Mutating a minibinder against a response regulatory domain-containing protein

The target is a response regulatory domain-containing protein.

Target sequence: MYKQIYLVDDENLVNTINTIHFRQLGLEDKVRSFTNPELALDDLRFREDTSQRTLILLDVNMPEMTGFEFLEFMELEEFGTNNEVLLVTSSDSQEDMETARQFAQYVKGFITKPLRIDHLEAYLQQASIPSRLVG

Starting binder sequence: MSFYKELLEFRRAYIKSQEEKGKPFTKAEFRKALKEFLKEKLKEYGDDPEFKEEVKYIRELIKKL

A model of the two together, with the target as the first chain:
């Protein structure tokens, strides 16, 4: 299962609500939240064990660095695919979905805000079933 | 505009240019392009101490690739 959970959204209220969701699911102790995506990248980059399976809840529309730019840095720096991204956004535009598909090595889900606890729980249940990777 | 945003724009343009030539992205060729990008940025920002961390980041990235 996920060993680390990163919440990356410039709106602190969203991070607070999502932390409460993870608390209700018994996962709060794994959660770190960031309103500044650059600080989130720094933390991911320099954490003690970069190989642990990590969930990143990533907002798309953030000032200074968008969620897609965040993903571009993950690609540029060749982050391991143990870092799995759930994009959470206010927009379900075809353009955003097409862009998200370009990051399929990291992006495992695309959810329109608001993120509901039942949708989050459903995602986590799917992700807890090991998919044997052949590559 | 931030240096990091310029770096991502540079990478996107580089990838598009390679696709138009029918070439795959390779780390070795991108590393060469990054060295030129850094060279241009050092000419532009020279002695600015606020740019110090960005220069360090790109140098480490070039080393890693």
């Amino acid at each position: 299962m996920y060993k680390q959970i990163y919440l990356v959204d410039d709106e602190n209220l969203v991070n607070t609500i999502n932390t409460i969701h993870f608390r209700q699911l018994g996962l709060e102790d794994k959660v770190r939240s960031f309103t500044n995506p650059e600080l989130a990248l720094d933390d991911l980059r320099f954490r003690e064990d970069t190989s642990q399976r990590t969930l990143i809840l990533l907002d798309v529309n953030m000032p200074e660095m968008t969620g897609f730019e965040f993903l571009e840095f993950m690609e540029l720096e060749e982050f391991g695919t143990n870092n799995e991204v759930l994009l959470v956004t206010s927009s379900d535009s075809q353009e955003d979905m097409e862009t998200a598909r370009q990051f399929a090595q990291y992006v495992k889900g695309f959810i329109t805000k608001p993120l509901r606890i039942d949708h989050l729980e459903a995602y986590l249940q799917q992700a807890s079933i090991p998919s044997r990777l052949v590559g | 505009m931030s240096f990091y945003k310029e770096l991502l724009e540079f990478r996107r343009a580089y990838i598009k240019s390679q696709e138009e030539k029918g070439k795959p992205f390779t780390k070795a060729e991108f590393r060469k392009a990054l060295k030129e990008f850094l060279k241009e940025k050092l000419k532009e920002y020279g002695d600015d101490p606020e740019f110090k961390e960005e220069v360090k980041y790109i140098r480490e990235l070039i080393k890693k690739l």

All structures and outcomes here come from computational prediction, and none is measured in an experiment.

Step 1. The starting binder, which is the first parent, receives two mutations: R to H at position 11 and L to I at position 61. Predicted binding is weaker. In the parent, R11 on the first helix forms a salt bridge with target E75, and both R11 and L61, on the third helix, lie against target L76. Histidine is shorter than arginine and mostly uncharged, while isoleucine branches closer to the backbone than leucine. Either could loosen the hold on this patch, but the variant cannot be placed reliably on the target, so its contacts are unknown.

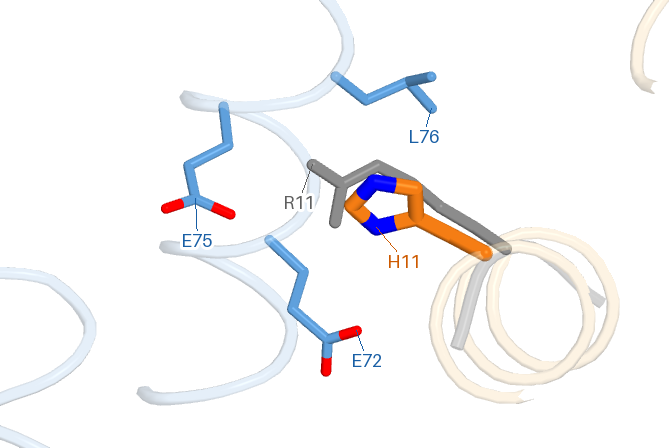
R to H at position 11, overlaid on the parent's pose near target E72, E75 and L76, with the old side chain gray, the new one orange and target residues blue. Dashes in these pictures mark polar contacts in a single prediction; the text counts only contacts that most of the models share.

Step 2. Y becomes R at position 4, and L becomes F at position 61. Predicted affinity is essentially unchanged. The parent's Y4, on the first helix, rests against target F73, and L61 meets target L76. Arginine trades an aromatic ring for a positive charge, which an acidic surface might accommodate, and phenylalanine keeps position 61 hydrophobic. With no dependable pose for the variant, two harmless changes cannot be told apart from two that cancel. The parent stays.

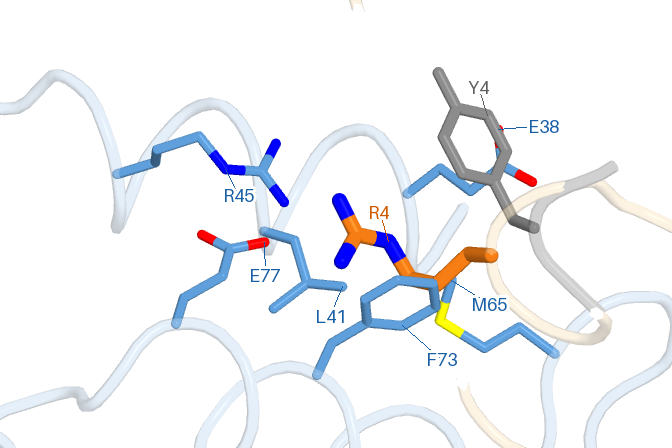
Y to R at position 4, overlaid on the parent's pose among target E38, L41, R45, M65, F73 and E77.

Step 3. With L to K at position 8 and R to G at position 11, the design is a poorer predicted binder. The parent's L8 sits against target E69, E72 and F73. Lysine might pair with the glutamates, but it offers a less hydrophobic surface to the ring. Glycine removes the side chain that reaches target E75 and L76, and it tends to destabilize helices. The variant's placement is uncertain, so these remain possible causes, and the parent is kept.

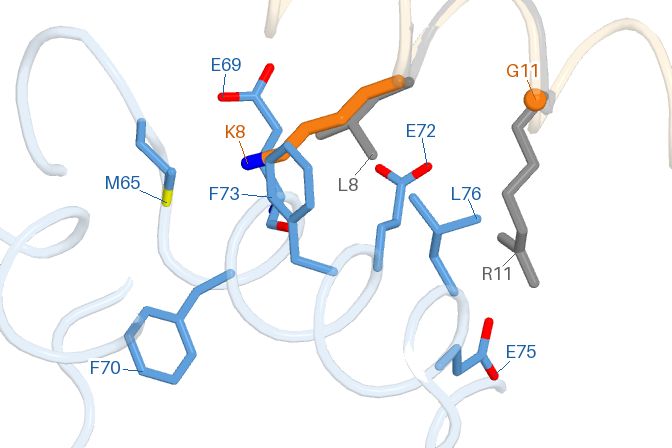
L to K at position 8 and R to G at position 11, overlaid on the parent's pose near target E69, E72, F73, E75 and L76.

Step 4. The mutations are L to V at position 7 and P to I at position 24, and predicted affinity increases. The binder shifts on the target: where L7 touches target L76, the smaller V7 meets target F73. Binder S2 gains a hydrogen bond to target E38, and Y4 settles against target E38 and L41. The salt bridges from binder K5 to target E69 and from R11 to target E75 are lost, as is the contact of L8 with target E72. Position 24, in a loop, has no lasting contact in either form. Valine may let the first helix seat differently, although an indirect effect of the loop cannot be excluded. This variant becomes the parent.

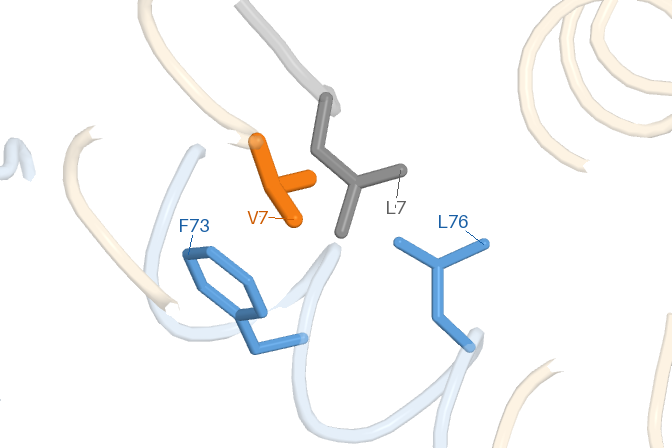
L to V at position 7, with target F73 and L76.

Step 5. L to A at position 8 is combined with Y to M at position 57. The result is expected to be a weaker binder and is set aside. In the shifted pose, L8 covers target M65, E69 and F73, whereas Y57, on the third helix, only grazes target R45. Alanine's methyl group is probably too small to cover the same patch. The variant has no trustworthy pose, however, and methionine may share the blame.

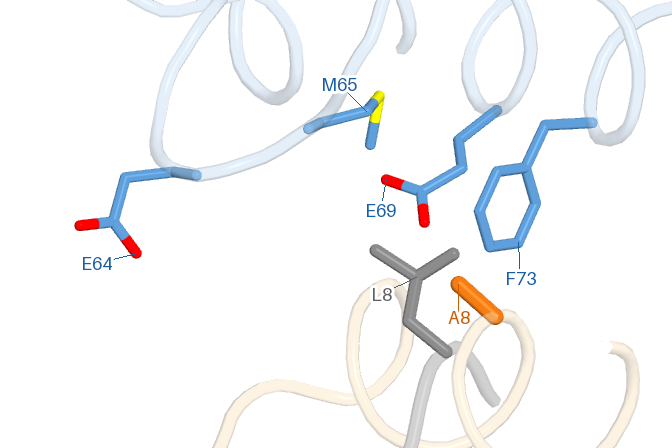
L to A at position 8, with target E64, M65, E69 and F73.

Step 6. After R to N at position 11 and Y to S at position 57, predicted binding is about the same. R11 gives up its salt bridge with target E72, and N11 only brushes target L76. S57 makes glancing contact with target D42 and R45. Elsewhere, binder K56 and E60 come against target F46, and E60 also meets target R45. Meanwhile L8 leaves target M65, K27 loses its salt bridge to target E75, and K64 loses its hydrogen bond to the backbone of target E77. The gains may offset the losses, and neither R11 nor Y57 appears indispensable. The parent is retained.

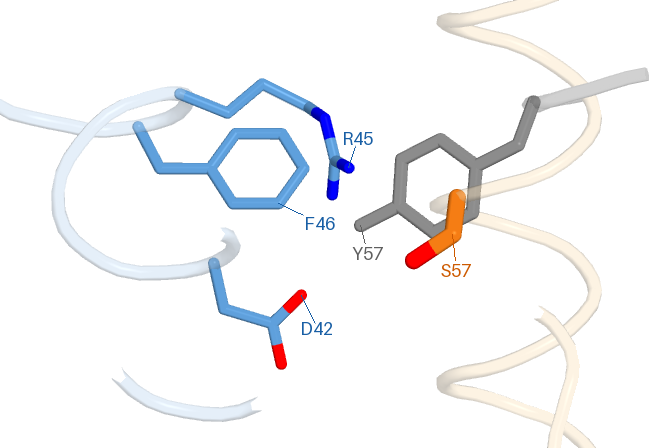
Y to S at position 57, with target D42, R45 and F46.

Step 7. This step changes L to F at position 8 and K to Y at position 27. The variant is predicted to bind much worse. A rigid phenyl ring may fit poorly where L8 lies among target M65, E69 and F73. On the second helix, tyrosine cannot reproduce the salt bridge between K27 and target E75. No reliable complex emerges to show which matters more, and both mutations are dropped.

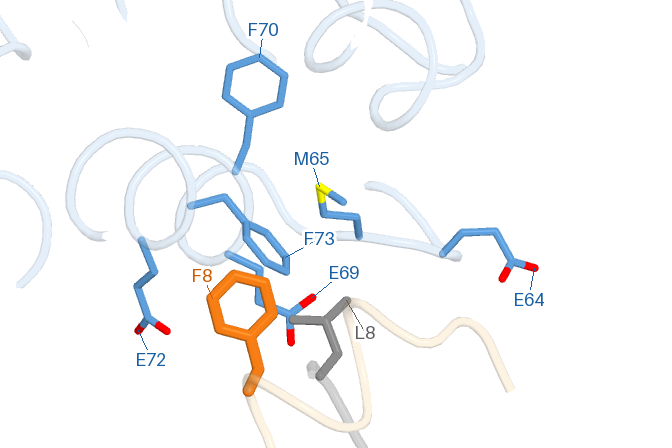
L to F at position 8, with target M65, E69, F70, E72 and F73.

Step 8. V returns to L at position 7, alongside R to Y at position 11. Predicted affinity decreases sharply, leaving the parent in place. Its V7 contacts target F73, and its R11 pairs with target E72. Losing that charge is probably not the whole explanation, since asparagine is tolerated at position 11 in step 6. The bulk of tyrosine, or of the restored leucine, may obstruct the shifted pose, though the variant's own placement is unresolved.

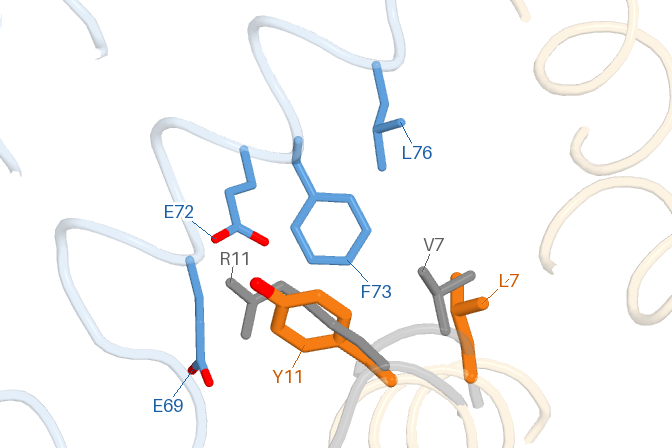
R to Y at position 11 and V to L at position 7, overlaid on the parent's pose near target E69, E72, F73 and L76.

Step 9. L to A at position 8 is now paired with K to H at position 27. This design is a far poorer predicted binder. Alanine shrinks the side chain facing target M65, E69 and F73, and histidine is a short, weakly basic substitute for the lysine that pairs with target E75. The pose is again uncertain. Both variants carrying A8 fare badly, as do both lacking K27, which suggests that each position matters without isolating either. The parent stays.

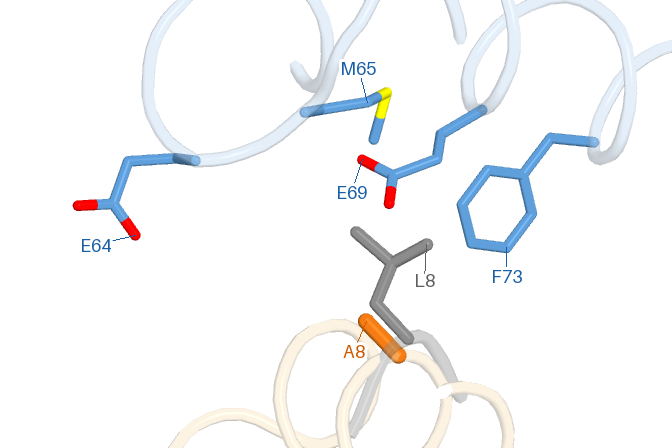
L to A at position 8, overlaid on the parent's pose near target E64, M65, E69 and F73.

Step 10. Y to D at position 4 and L to M at position 61 give weaker predicted binding. The parent's Y4 is well enclosed, touching target E38, L41, D42, M65 and F73 and hydrogen bonding to target D42 and R45. Aspartate removes the ring and would bring negative charge toward E38 and D42. That seems a greater disturbance than methionine replacing the leucine beside target L76, but there is no dependable pose to confirm it. Neither mutation is kept.

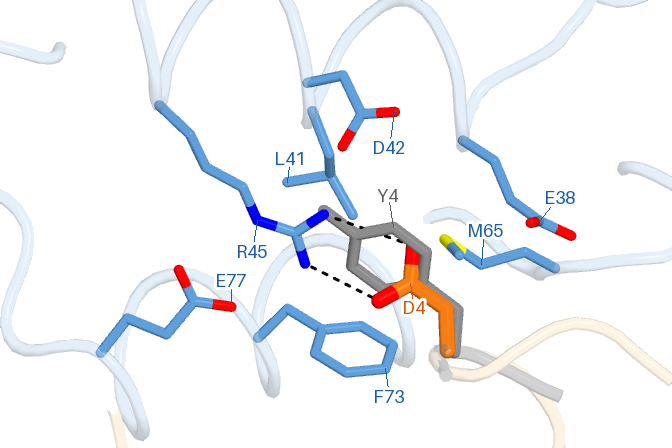
Y to D at position 4, with target E38, L41, D42, R45, M65 and F73.

Step 11. Q becomes L at position 18, and Y becomes K at position 57. The design is expected to be a much stronger binder. Whereas Y57 merely skims target R45, K57 forms a salt bridge with target D42 and lies against target F46. Lysine suits this spot because its flexible carbon chain can pass along a ring while its charged tip reaches a carboxylate. Position 18, on the first helix, has no persistent target contact before or after. K57 is therefore the likelier source of the gain, though L18 could help the fold. Both pass into the new parent.

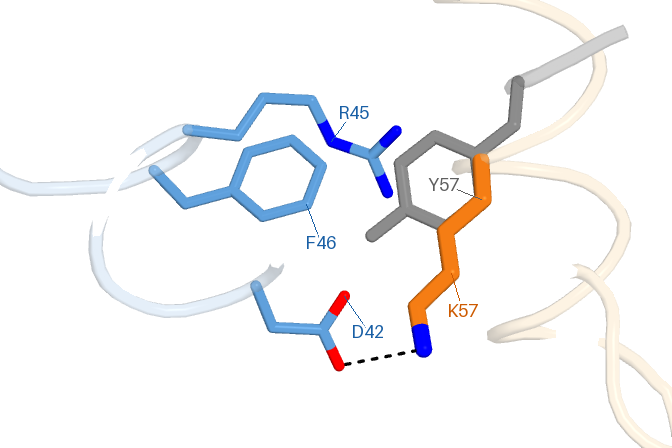
Y to K at position 57, with target D42, R45 and F46.

Step 12. With L to V at position 8 and E to Q at position 9, predicted binding is stronger. V8 keeps leucine's contacts with target M65 and F73 but no longer reaches target E69. It may cover the hydrophobic part of the patch without crowding the neighboring carboxylate. Neither E9 nor Q9 holds a contact with the target, although removing a negative charge could ease the approach to an acidic surface. The contributions are not separated, and the pair is carried forward.

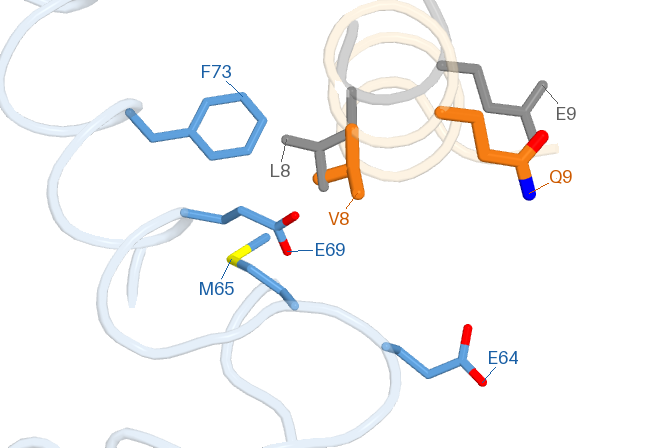
L to V at position 8, with target E64, M65, E69 and F73.

Step 13. The mutations L to I at position 61 and K to E at position 64 greatly decrease predicted affinity. The parent's K64, near the end of the third helix, lies against target E77 and E78 and engages E77 through both a salt bridge and a hydrogen bond to its backbone. E64 loses these interactions and puts a negative charge near target E78. I61 has only a marginal contact with target L76, and binder V8 separates from target M65. Charge repulsion and looser packing probably both contribute, and the variant is discarded.

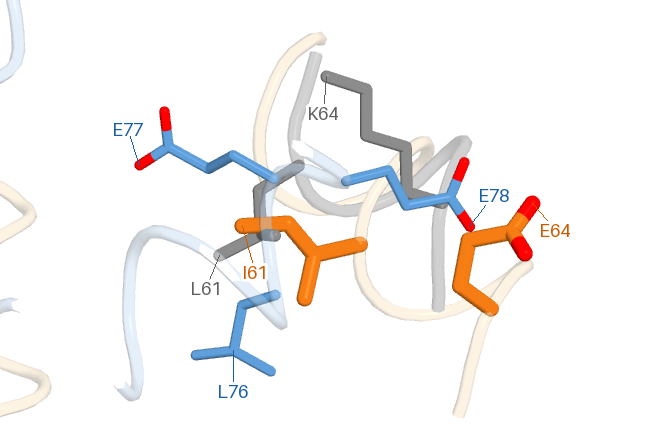
K to E at position 64 and L to I at position 61, with target L76, E77 and E78.

Step 14. V to I at position 7 accompanies F to H at position 30, and the design is predicted to bind far worse. I7 still contacts target F73. On the second helix, F30 lightly touches target E72 and L76, and H30 keeps only the light touch on E72. These small differences do not explain so large a loss. Isoleucine's extra carbon may crowd the interface, or the more polar histidine may unsettle the binder's own packing. The parent is unchanged.

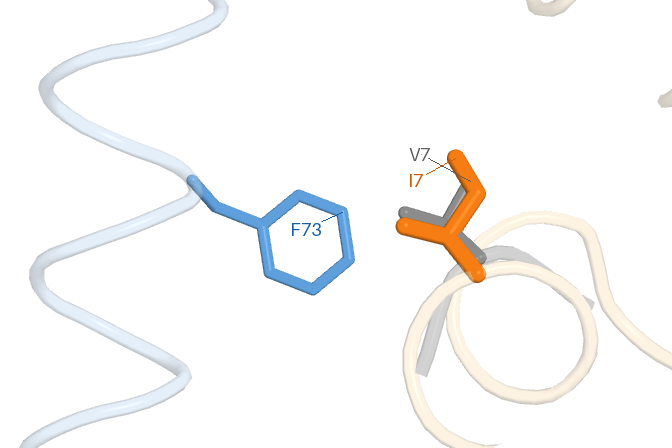
V to I at position 7, with target F73.

Step 15. Y changes to R at position 4, and L to M at position 61. Predicted binding is much weaker. R4 still touches target E38, L41, M65 and F73 and forms salt bridges with target D42 and E77, but it puts a positive charge beside target R45, to which tyrosine hydrogen bonds. M61 leaves target L76 for F73 and E77. Binder V8 moves from target M65 to E69, and the salt bridges from K5 to target E38 and from K64 to target E77 disappear. New ion pairs thus need not improve a design. R4 comes with no net loss in step 2, so any cost probably depends on the newer pose or the accompanying mutation. The parent is kept.

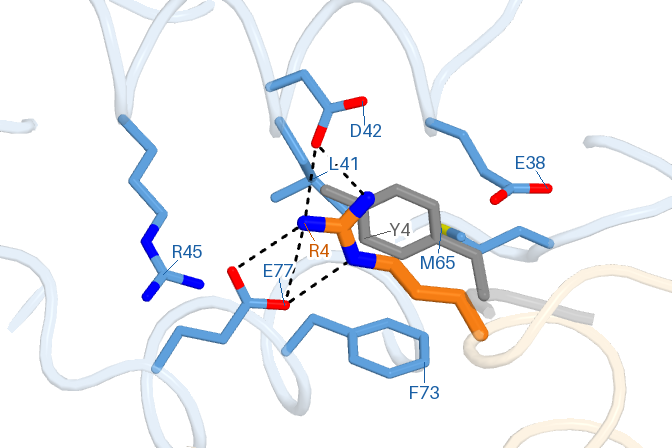
Y to R at position 4, with target E38, L41, D42, R45, M65, F73 and E77.

Step 16. K reverts to Y at position 57 while E becomes K at position 60. The variant is expected to be a much weaker binder. In the parent, the third helix matches two opposite charges, with K57 paired to target D42 and E60 to target R45. Both bridges vanish. Y57 rests against target R45 and E77 and hydrogen bonds to E77, while K60, now of the same charge as R45, finds no stable partner. Binder R31 also loses target L76, and K64 loses its bridge to target E77. The broken charge pattern is the likely cause, and neither mutation is retained.

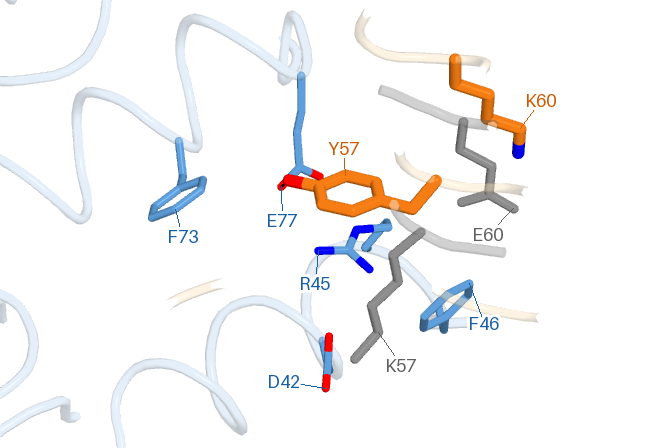
K to Y at position 57 and E to K at position 60, with target D42, R45, F46, F73 and E77.

Step 17. V to P at position 8 and E to M at position 60 yield a poorer predicted binder. P8 keeps target F73 but loses M65, and proline, lacking an amide hydrogen, may distort the first helix. M60 lies against target R45 and F46 but cannot form a salt bridge. Binder K56 gains contact with target F46, and R31 exchanges its packing against target L76 for a hydrogen bond to that residue's backbone and a salt bridge with target E78. The hydrogen bonds from S2 to target E38 and from K64 to the backbone of target E77 are lost. The new contacts apparently fail to compensate, so the parent stays.

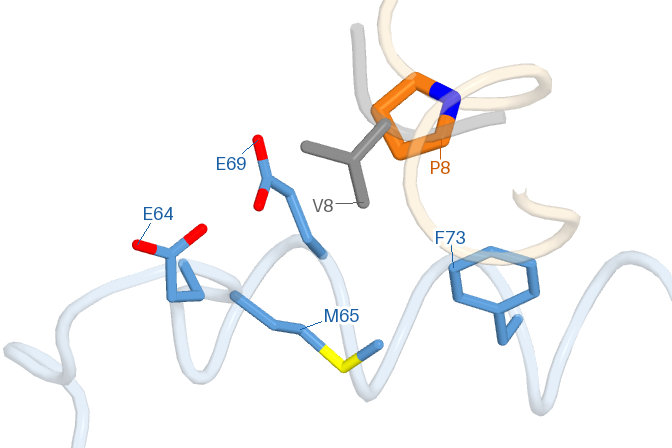
V to P at position 8, with target E64, M65, E69 and F73.

Step 18. After E to L at position 60 and L to K at position 65, predicted affinity falls steeply. L60 contacts target F46 in place of the salt bridge to target R45. At the binder's C terminus, L65 just reaches target L76, whereas K65 makes no consistent contact. Binder Y4 also loses its hydrogen bond to target R45, V8 leaves target M65, and K64 loses its bridge to target E77. Together with steps 16 and 17, this suggests that pairing with R45 is worth more than hydrophobic contact with F46. The variant is dropped.

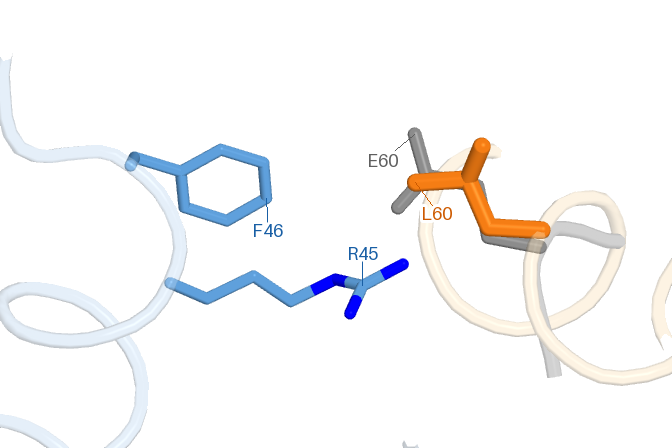
E to L at position 60, with target R45 and F46.

Step 19. Two starting residues are restored, by V to L at position 7 and K to Y at position 57. The design is predicted to bind much worse and is set aside. L7 still meets target F73. Y57 gives up the salt bridge with target D42, lying instead against target R45 and E77 and hydrogen bonding to E77. Binder Y4 likewise turns from target D42 to E77, and E60 loses its bridge to target R45 without itself being mutated. K57 may therefore help hold neighboring interactions in register, although the larger residue at position 7 could also disturb them.

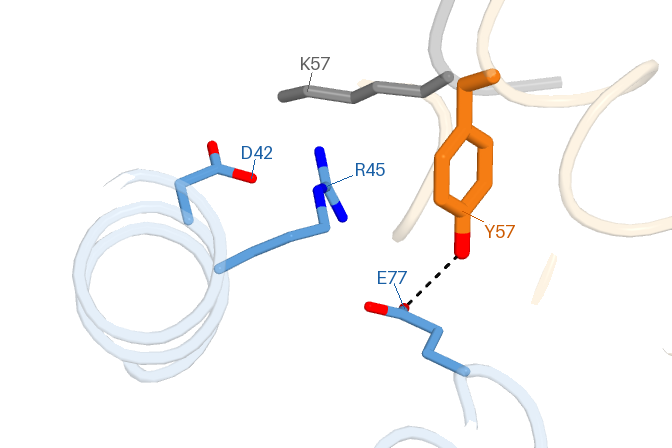
K to Y at position 57, with target D42, R45 and E77.

The best design overall is the one from step 12. It carries V7, V8, Q9, L18, I24 and K57, has a confidently modelled interface, and is expected to be a much stronger binder than the starting sequence.

Final binder sequence: MSFYKEVVQFRRAYIKSLEEKGKIFTKAEFRKALKEFLKEKLKEYGDDPEFKEEVKKIRELIKKL

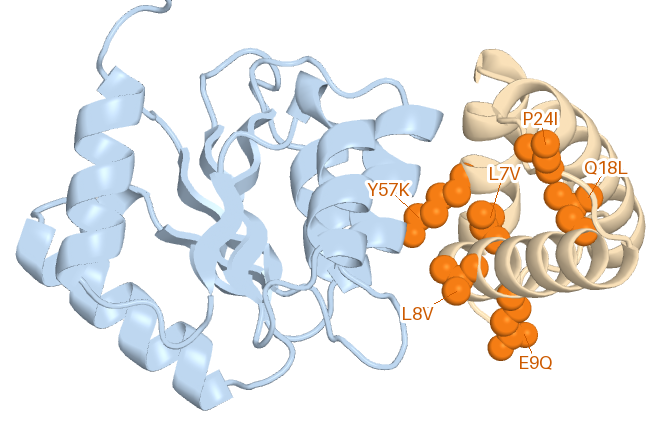
The whole final complex, with the target pale blue, the binder pale orange and the side chains that differ from the start as orange spheres.

Against this target, the predictions favor a fitted hydrophobic center bordered by complementary charges, though the paired mutations leave each single assignment an inference. On the binder's first helix, they favor tyrosine at position 4, whose ring lies among target L41, M65 and F73 and which hydrogen bonds to target D42 and R45. Compact valines are preferred at positions 7 and 8, where they join binder F3 in covering target F73. Target L76 is covered by binder L34, L61 and R31.

Around this center, the predictions favor lysine at binder position 57 for target D42, glutamate at 60 for target R45, lysine at 64 for target E77 and lysine at 27 for target E75. Binder S2 and K5 engage target E38, and R12 pairs with target E69. The changes to avoid are those that accompany weaker predicted binding: residues larger than valine at position 7; alanine, proline, lysine or phenylalanine at 8; acidic residues at 4 or 64; and the loss of the matching charge at 27, 57 or 60.